Interviewer: What surface does the binder cover on this YqcC family protein from Luteimonas gilva?

Designer: A patch of helices and loops mixing aromatic, aliphatic and polar side chains. All structures and binding changes here are computed, not measured.

Interviewer: The target is: MVLPRCADNQGRAMSGLHERALASADAIETELRRIGAWRDEPLPEGAYGFRKAFAADTMAFEEWLQFVLLPRVREIVATGGAFPPRSQVGTYAIRNLDGREDCERLIGLLCEFDYLFASA

The starting 70-residue minibinder is: MSEEEKEKMKEFIRKNKRKLREKKKKSKDPELIDRLEDAIEEASLIEDWGLFSEEYLKYLKRILKEILNE

Structure prediction before any mutation:
């Protein structure tokens, strides 16, 4: 797929994009639970003082999804806010989860998440 | 991260990309510059989402200052 990622997410298709983003977040959570990566306990407070972009110094990538990314997506949906013009979380996931057979579906879902913002 | 901090981060990256490229050609420690470029590349993958910690921003600014002023 060779589409401009940021061509015009400013279209503000608020209900359509918000519905798709929420469905994507729900699918990602479901997959995290299926593979046993969803935590029932909060992270230690110090985990949020990370010094890497995806917090790889203080938490697993799956924990970053659960505690950082998904809450932000859901906050934007709940407030009717505008989504950022692009996302490359799937790009990062490919690099970080390569070789983990159990994560192939999760990687696919994250690439689909990225595409929400490229095709709007 | 606030909208103001997001814009400061984006401006920081843009302003210094050219300087880093030129500095790398003349640097005694091009691996340090490579590490900074890698960190900036990772940040760019999610930069518009405002999910960076203040410690991350401080770290990048400190390393860049060392490279460009030294």
């Amino acid at each position: 797929m060779v589409l401009p990622r940021c061509a015009d997410n400013q279209g503000r298709a608020m209900s359509g994009l918000h519905e798709r983003a929420l469905a994507s977040a729900d699918a990602i959570e479901t997959e995290l639970r299926r593979i046993g990566a969803w935590r029932d306990e909060p992270l230690p407070e110090g985990a949020y003082g990370f010094r890497k972009a995806f917090a790889a110094d203080t938490m697993a990538f799956e924990e970053w999804l659960q505690f950082v990314l998904l809450p932000r997506v859901r906050e934007i949906v709940a407030t009717g806010g505008a989504f950022p013009p692009r996302s490359q979380v799937g790009t990062y996931a490919i690099r970080n989860l390569d070789g983990r057979e159990d994560c192939e579906r999760l990687i696919g879902l994250l690439c689909e998440f990225d595409y929400l913002f490229a095709s709007a | 991260m606030s909208e103001e901090e997001k814009e400061k981060m984006k401006e920081f990256i843009r302003k210094n990309k050219r300087k880093l490229r030129e500095k790398k050609k003349k640097s005694k420690d091009p691996e340090l510059i490579d590490r900074l470029e890698d960190a900036i590349e990772e940040a760019s993958l999610i930069e518009d989402w405002g999910l960076f910690s203040e410690e991350y921003l401080k770290y990048l600014k400190r390393i860049l200052k060392e490279i460009l002023n030294e």

Would binder mutation W49Y give a firmer hold?

Designer: No, a weaker one is predicted. Tyrosine offers a smaller, more polar ring on helix 2, but neither version docks convincingly, so contacts cannot explain it.

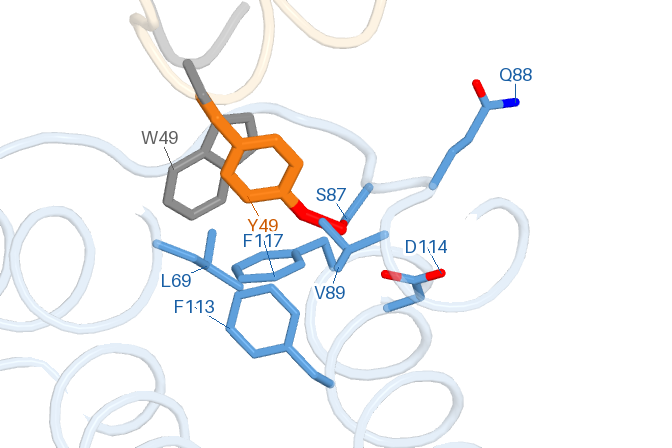
W49Y near target L69, F113 and F117, with old side chains gray, new ones orange and target residues blue. Throughout, dashed lines are the polar contacts of just the one model drawn; the text goes by what most predictions agree on, which may be fewer bonds.

Interviewer: Would I regret ordering S44E with L51M?

Designer: Probably; predicted binding worsens. Helix 2 gains a charge and the following loop a more flexible side chain. The placement stays uncertain, and neither can be blamed alone.

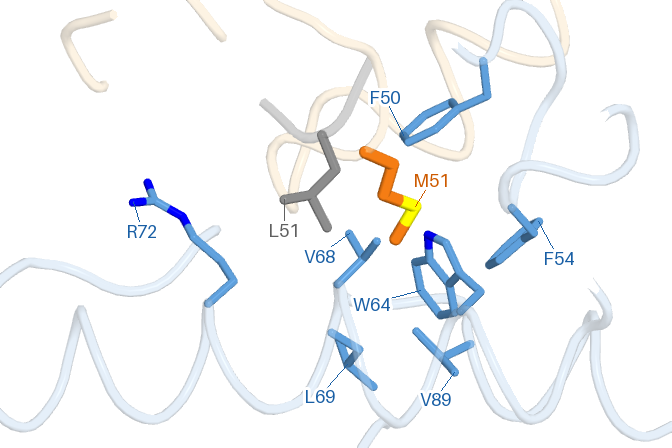
L51M near target W64, V68 and R72.

Interviewer: What's the verdict on E47D?

Designer: Unfavorable: weaker modelled binding. Aspartate keeps the charge but suits helices less, which may matter in helix 2. There are no reliable contacts to consult.

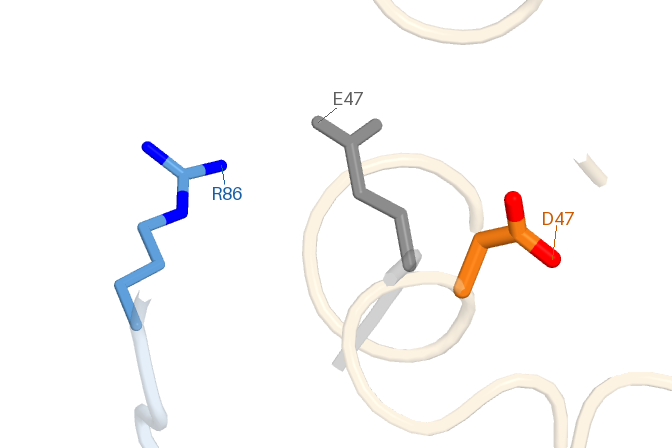
E47D near target R86.

Interviewer: Would L45V tighten the grip?

Designer: No, it is predicted to hold about as before. A binding arrangement does emerge, with this helix 2 valine against target F54 and W64, but the starting sequence remains the working design.

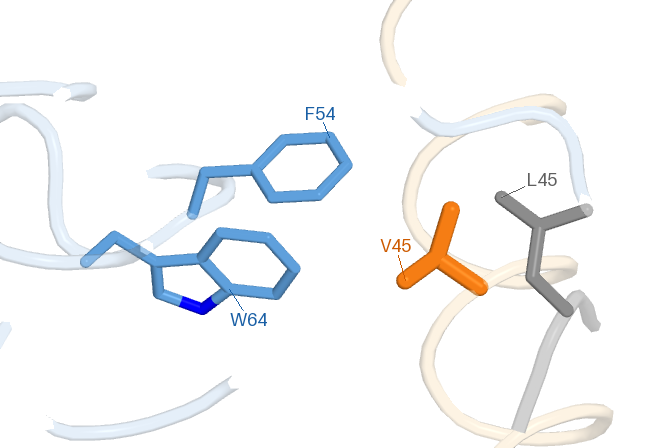
L45V near target F54 and W64, with the old binder laid onto the new pose.

Interviewer: Is N69S something I'd regret?

Designer: No, it improves predicted binding and joins the working design, which now has a defined placement. The serine, at the end of helix 3, makes no lasting target contact, so the benefit is unexplained.

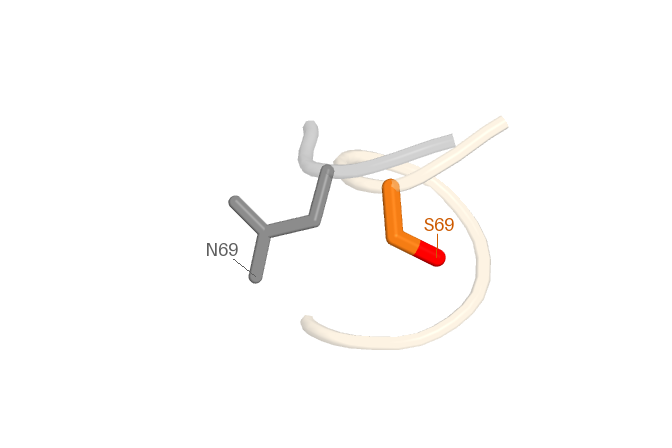
N69S, with no target residue close enough to draw.

Interviewer: How does E55P fare?

Designer: Unfavorably: much weaker computed binding. The helix 3 glutamate rests on target G49, and with proline the docking becomes uncertain. Proline restricts the backbone and may distort this region.

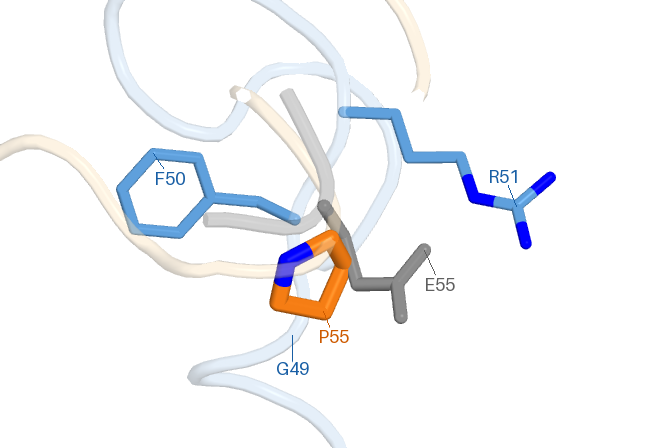
E55P near target G49, F50 and R51.

Interviewer: Would I46M hold more firmly?

Designer: No, less firmly in the prediction. Isoleucine on helix 2 nestles against target F54, W64 and V89, while the methionine design has no dependable placement. A compact, branched shape may fit better.

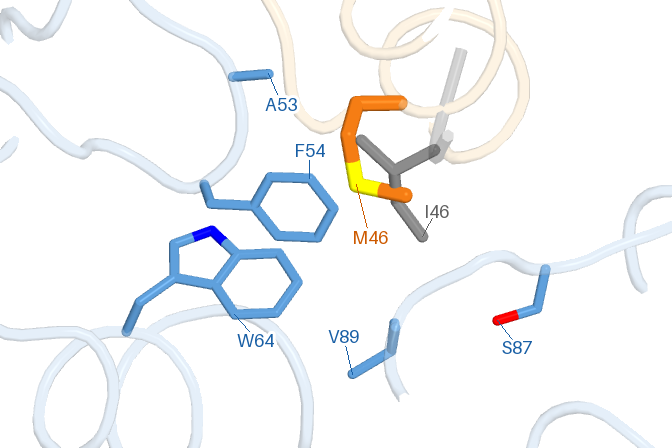
I46M near target F54, W64 and V89.

Interviewer: Would I regret E41L?

Designer: No, predicted binding improves, so it carries forward. This helix 2 position trades a salt bridge with target R95 for packing against Q88, T91 and Y92. The binder shifts, and its D34 and E37 take over pairing with R95. Binder K6 leaves the like-charged target R72, while L45 loses a backbone hydrogen bond to Q88 and I46 loses V89. Nonpolar packing with the charge still satisfied plausibly outweighs those losses.

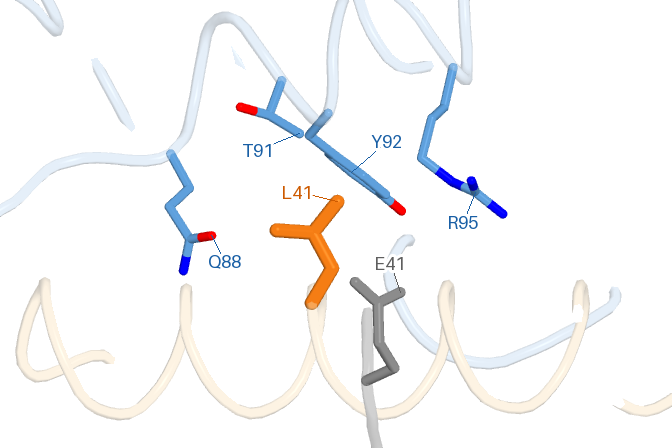
E41L near target Q88, T91, Y92 and R95.

Interviewer: And the verdict on Y59L?

Designer: Unfavorable: far weaker predicted binding. The helix 3 tyrosine lies against target G49 and F50; leucine keeps no steady contact, and the binder moves. The ring's reach seems important.

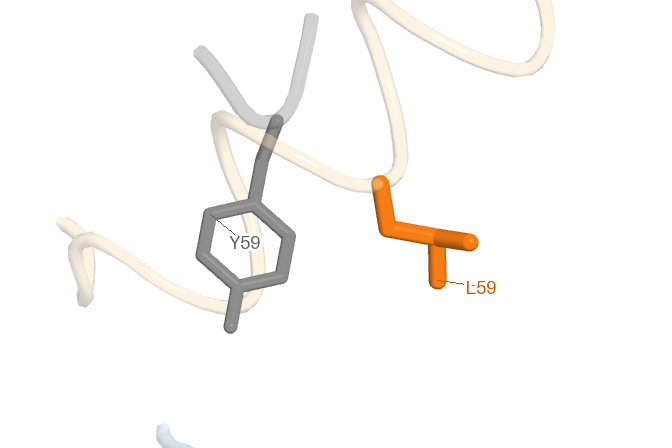
Y59L, with the old binder laid onto the new pose and no target residue close enough to draw.

Interviewer: Would I46T plus I63L bind more firmly?

Designer: No, much less firmly, as modelled. Binder I46 no longer touches the target consistently, while I63 on helix 3 meets target F54. Together the mutations leave the docking unresolved. Altered packing within the binder or against F54 could be responsible.

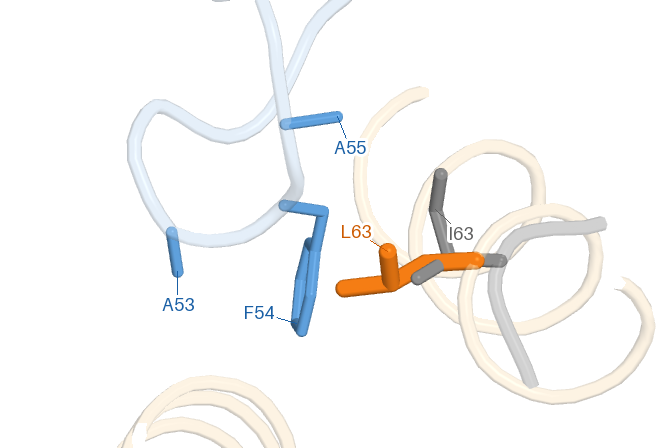
I63L near target A53, F54 and A55, with the variant laid onto the earlier pose.

Interviewer: Would I regret ordering D48M with G50W?

Designer: Probably; predicted binding drops sharply. D48 on helix 2 forms a salt bridge with target R86, and the loop's G50 grazes target R72. The new design finds no convincing placement. Lost charge or added bulk might contribute, but they aren't separated.

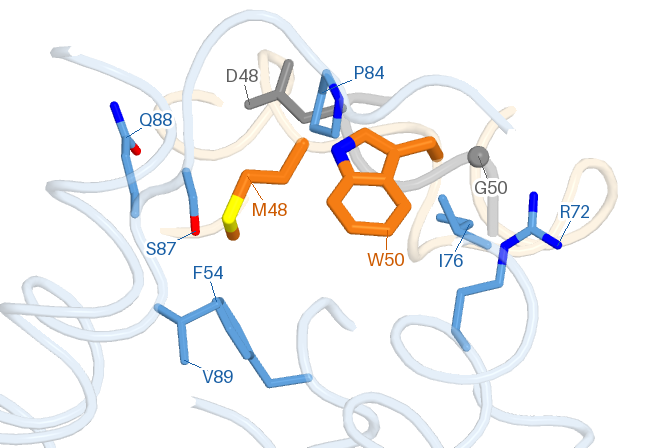
G50W and D48M near target R72, P84 and S87.

Interviewer: What's the call on Y56R?

Designer: Unfavorable: much weaker expected binding. The helix 3 tyrosine sits on target F54, whereas arginine contacts F50, and binder L51 loses target R72. A flexible, charged chain probably replaces aromatic packing poorly.

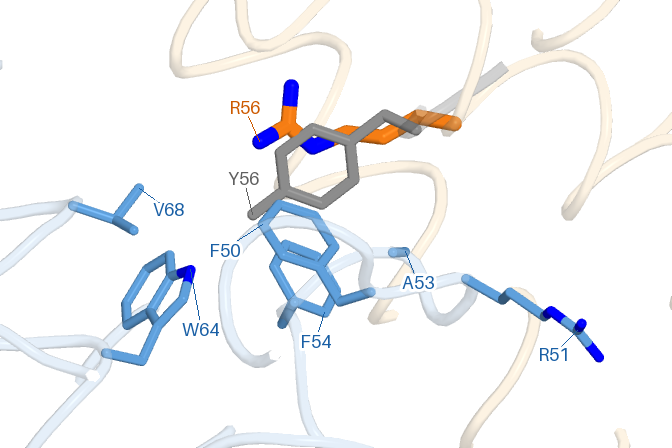
Y56R near target F50, F54 and W64.

Interviewer: Would L41Q with I63V strengthen the hold?

Designer: No, it is predicted to weaken. Of leucine's partners, target Q88, T91 and Y92, glutamine keeps only Y92. The shorter valine loses target F54, and binder E37 loses its bridge to R95. Either mutation could be at fault.

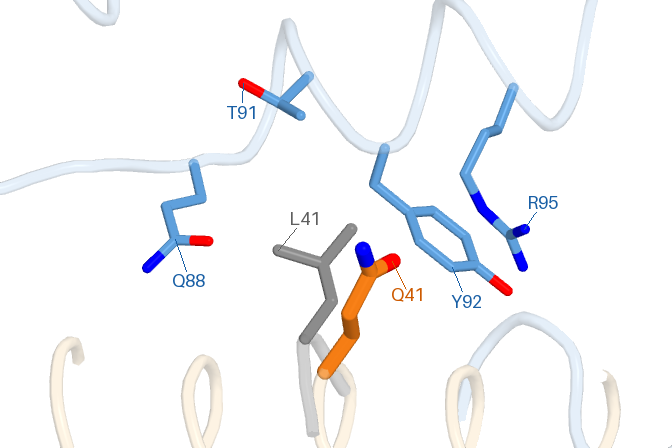
L41Q near target Q88, T91, Y92 and R95.

Interviewer: Are L36I and D48Q a pair I'd regret?

Designer: No, computed binding improves, and both enter the working design. Position 36 on helix 2 has no stable target contact either way. Q48 exchanges the salt bridge to target R86 for packing on R86 and S87, plus hydrogen bonds to Q88's backbone and side chain. Binder W49 gains a hydrogen bond to S87, though L51 loses R72. Glutamine's longer reach and amide are the likelier explanation, but it isn't tested alone.

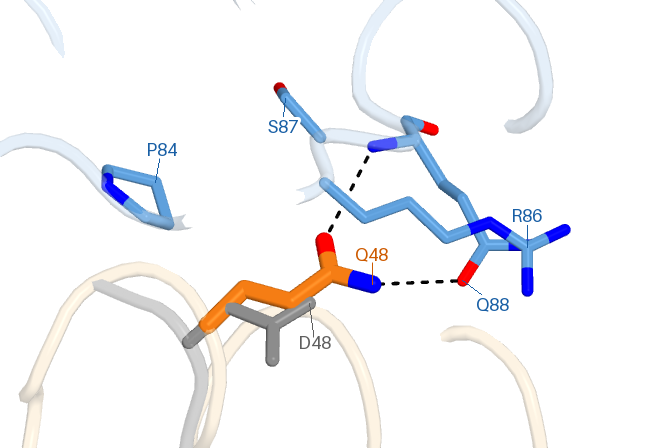
D48Q near target R86, S87 and Q88.

Interviewer: What's the verdict on L41N?

Designer: Unfavorable: far weaker predicted binding. Leucine's packing on target Q88, T91 and Y92 dwindles to a brush with Y92 and R95. Binder L51 regains R72 and Y59 reaches A53, without compensating. Asparagine is similar in size, suggesting that nonpolar character matters here.

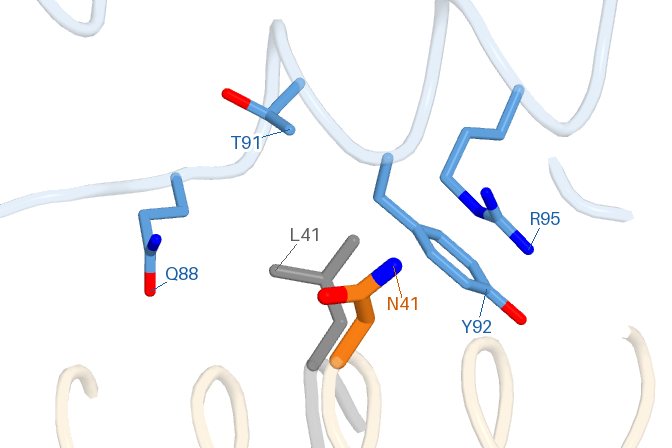
L41N near target Q88, T91, Y92 and R95.

Interviewer: Would L45V hold more firmly in this background?

Designer: No, less firmly by prediction. Leucine touches target Q88, V89 and Y92; valine keeps Q88 and picks up W64 but loses the other two. The same mutation makes little difference in the starting sequence, so leucine's reach seems to count once the binder is seated this way.

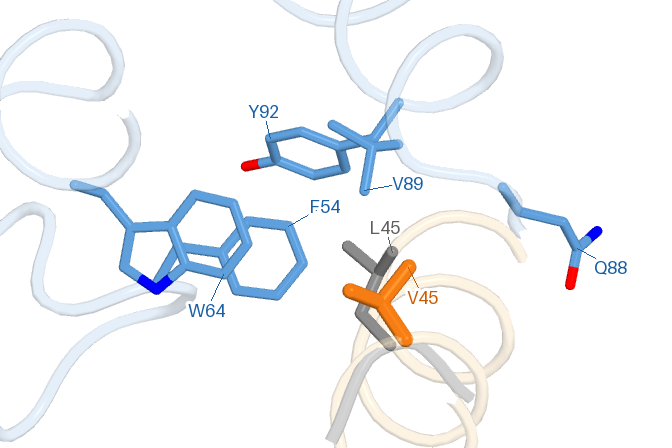
L45V near target W64, Q88, V89 and Y92.

Interviewer: Which design comes out best?

Designer: The one carrying L36I, E41L, D48Q and N69S, with a confidently modelled interface and far better predicted binding than the start: MSEEEKEKMKEFIRKNKRKLREKKKKSKDPELIDRIEDAILEASLIEQWGLFSEEYLKYLKRILKEILSE

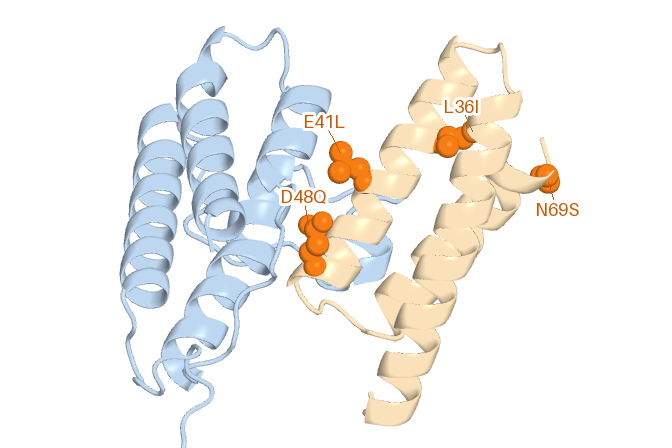
The final complex, target pale blue and binder pale orange, with changed side chains as orange spheres.

Interviewer: So what does this target want?

Designer: The predictions favor a binder led by helix 2. Leucines at 41 and 45 cover the target around Q88 and Y92, and binder E42 hydrogen-bonds to Y92. Acidic D34, E37 and D38 pair with target R95, while glutamine at 48 bonds to Q88. Binder W49 settles among target L69, V73, I76, F83, P84, F113 and F117, suggesting a need for a large aromatic.

Beyond that helix, binder L51 covers target W64 and V68, Y56 packs on F54 and hydrogen-bonds to W64, and Y59 rests on A55. The predictions favor keeping both tyrosines, and avoiding polar residues at 41, a shorter side chain at 45, methionine at 46 and proline at 55.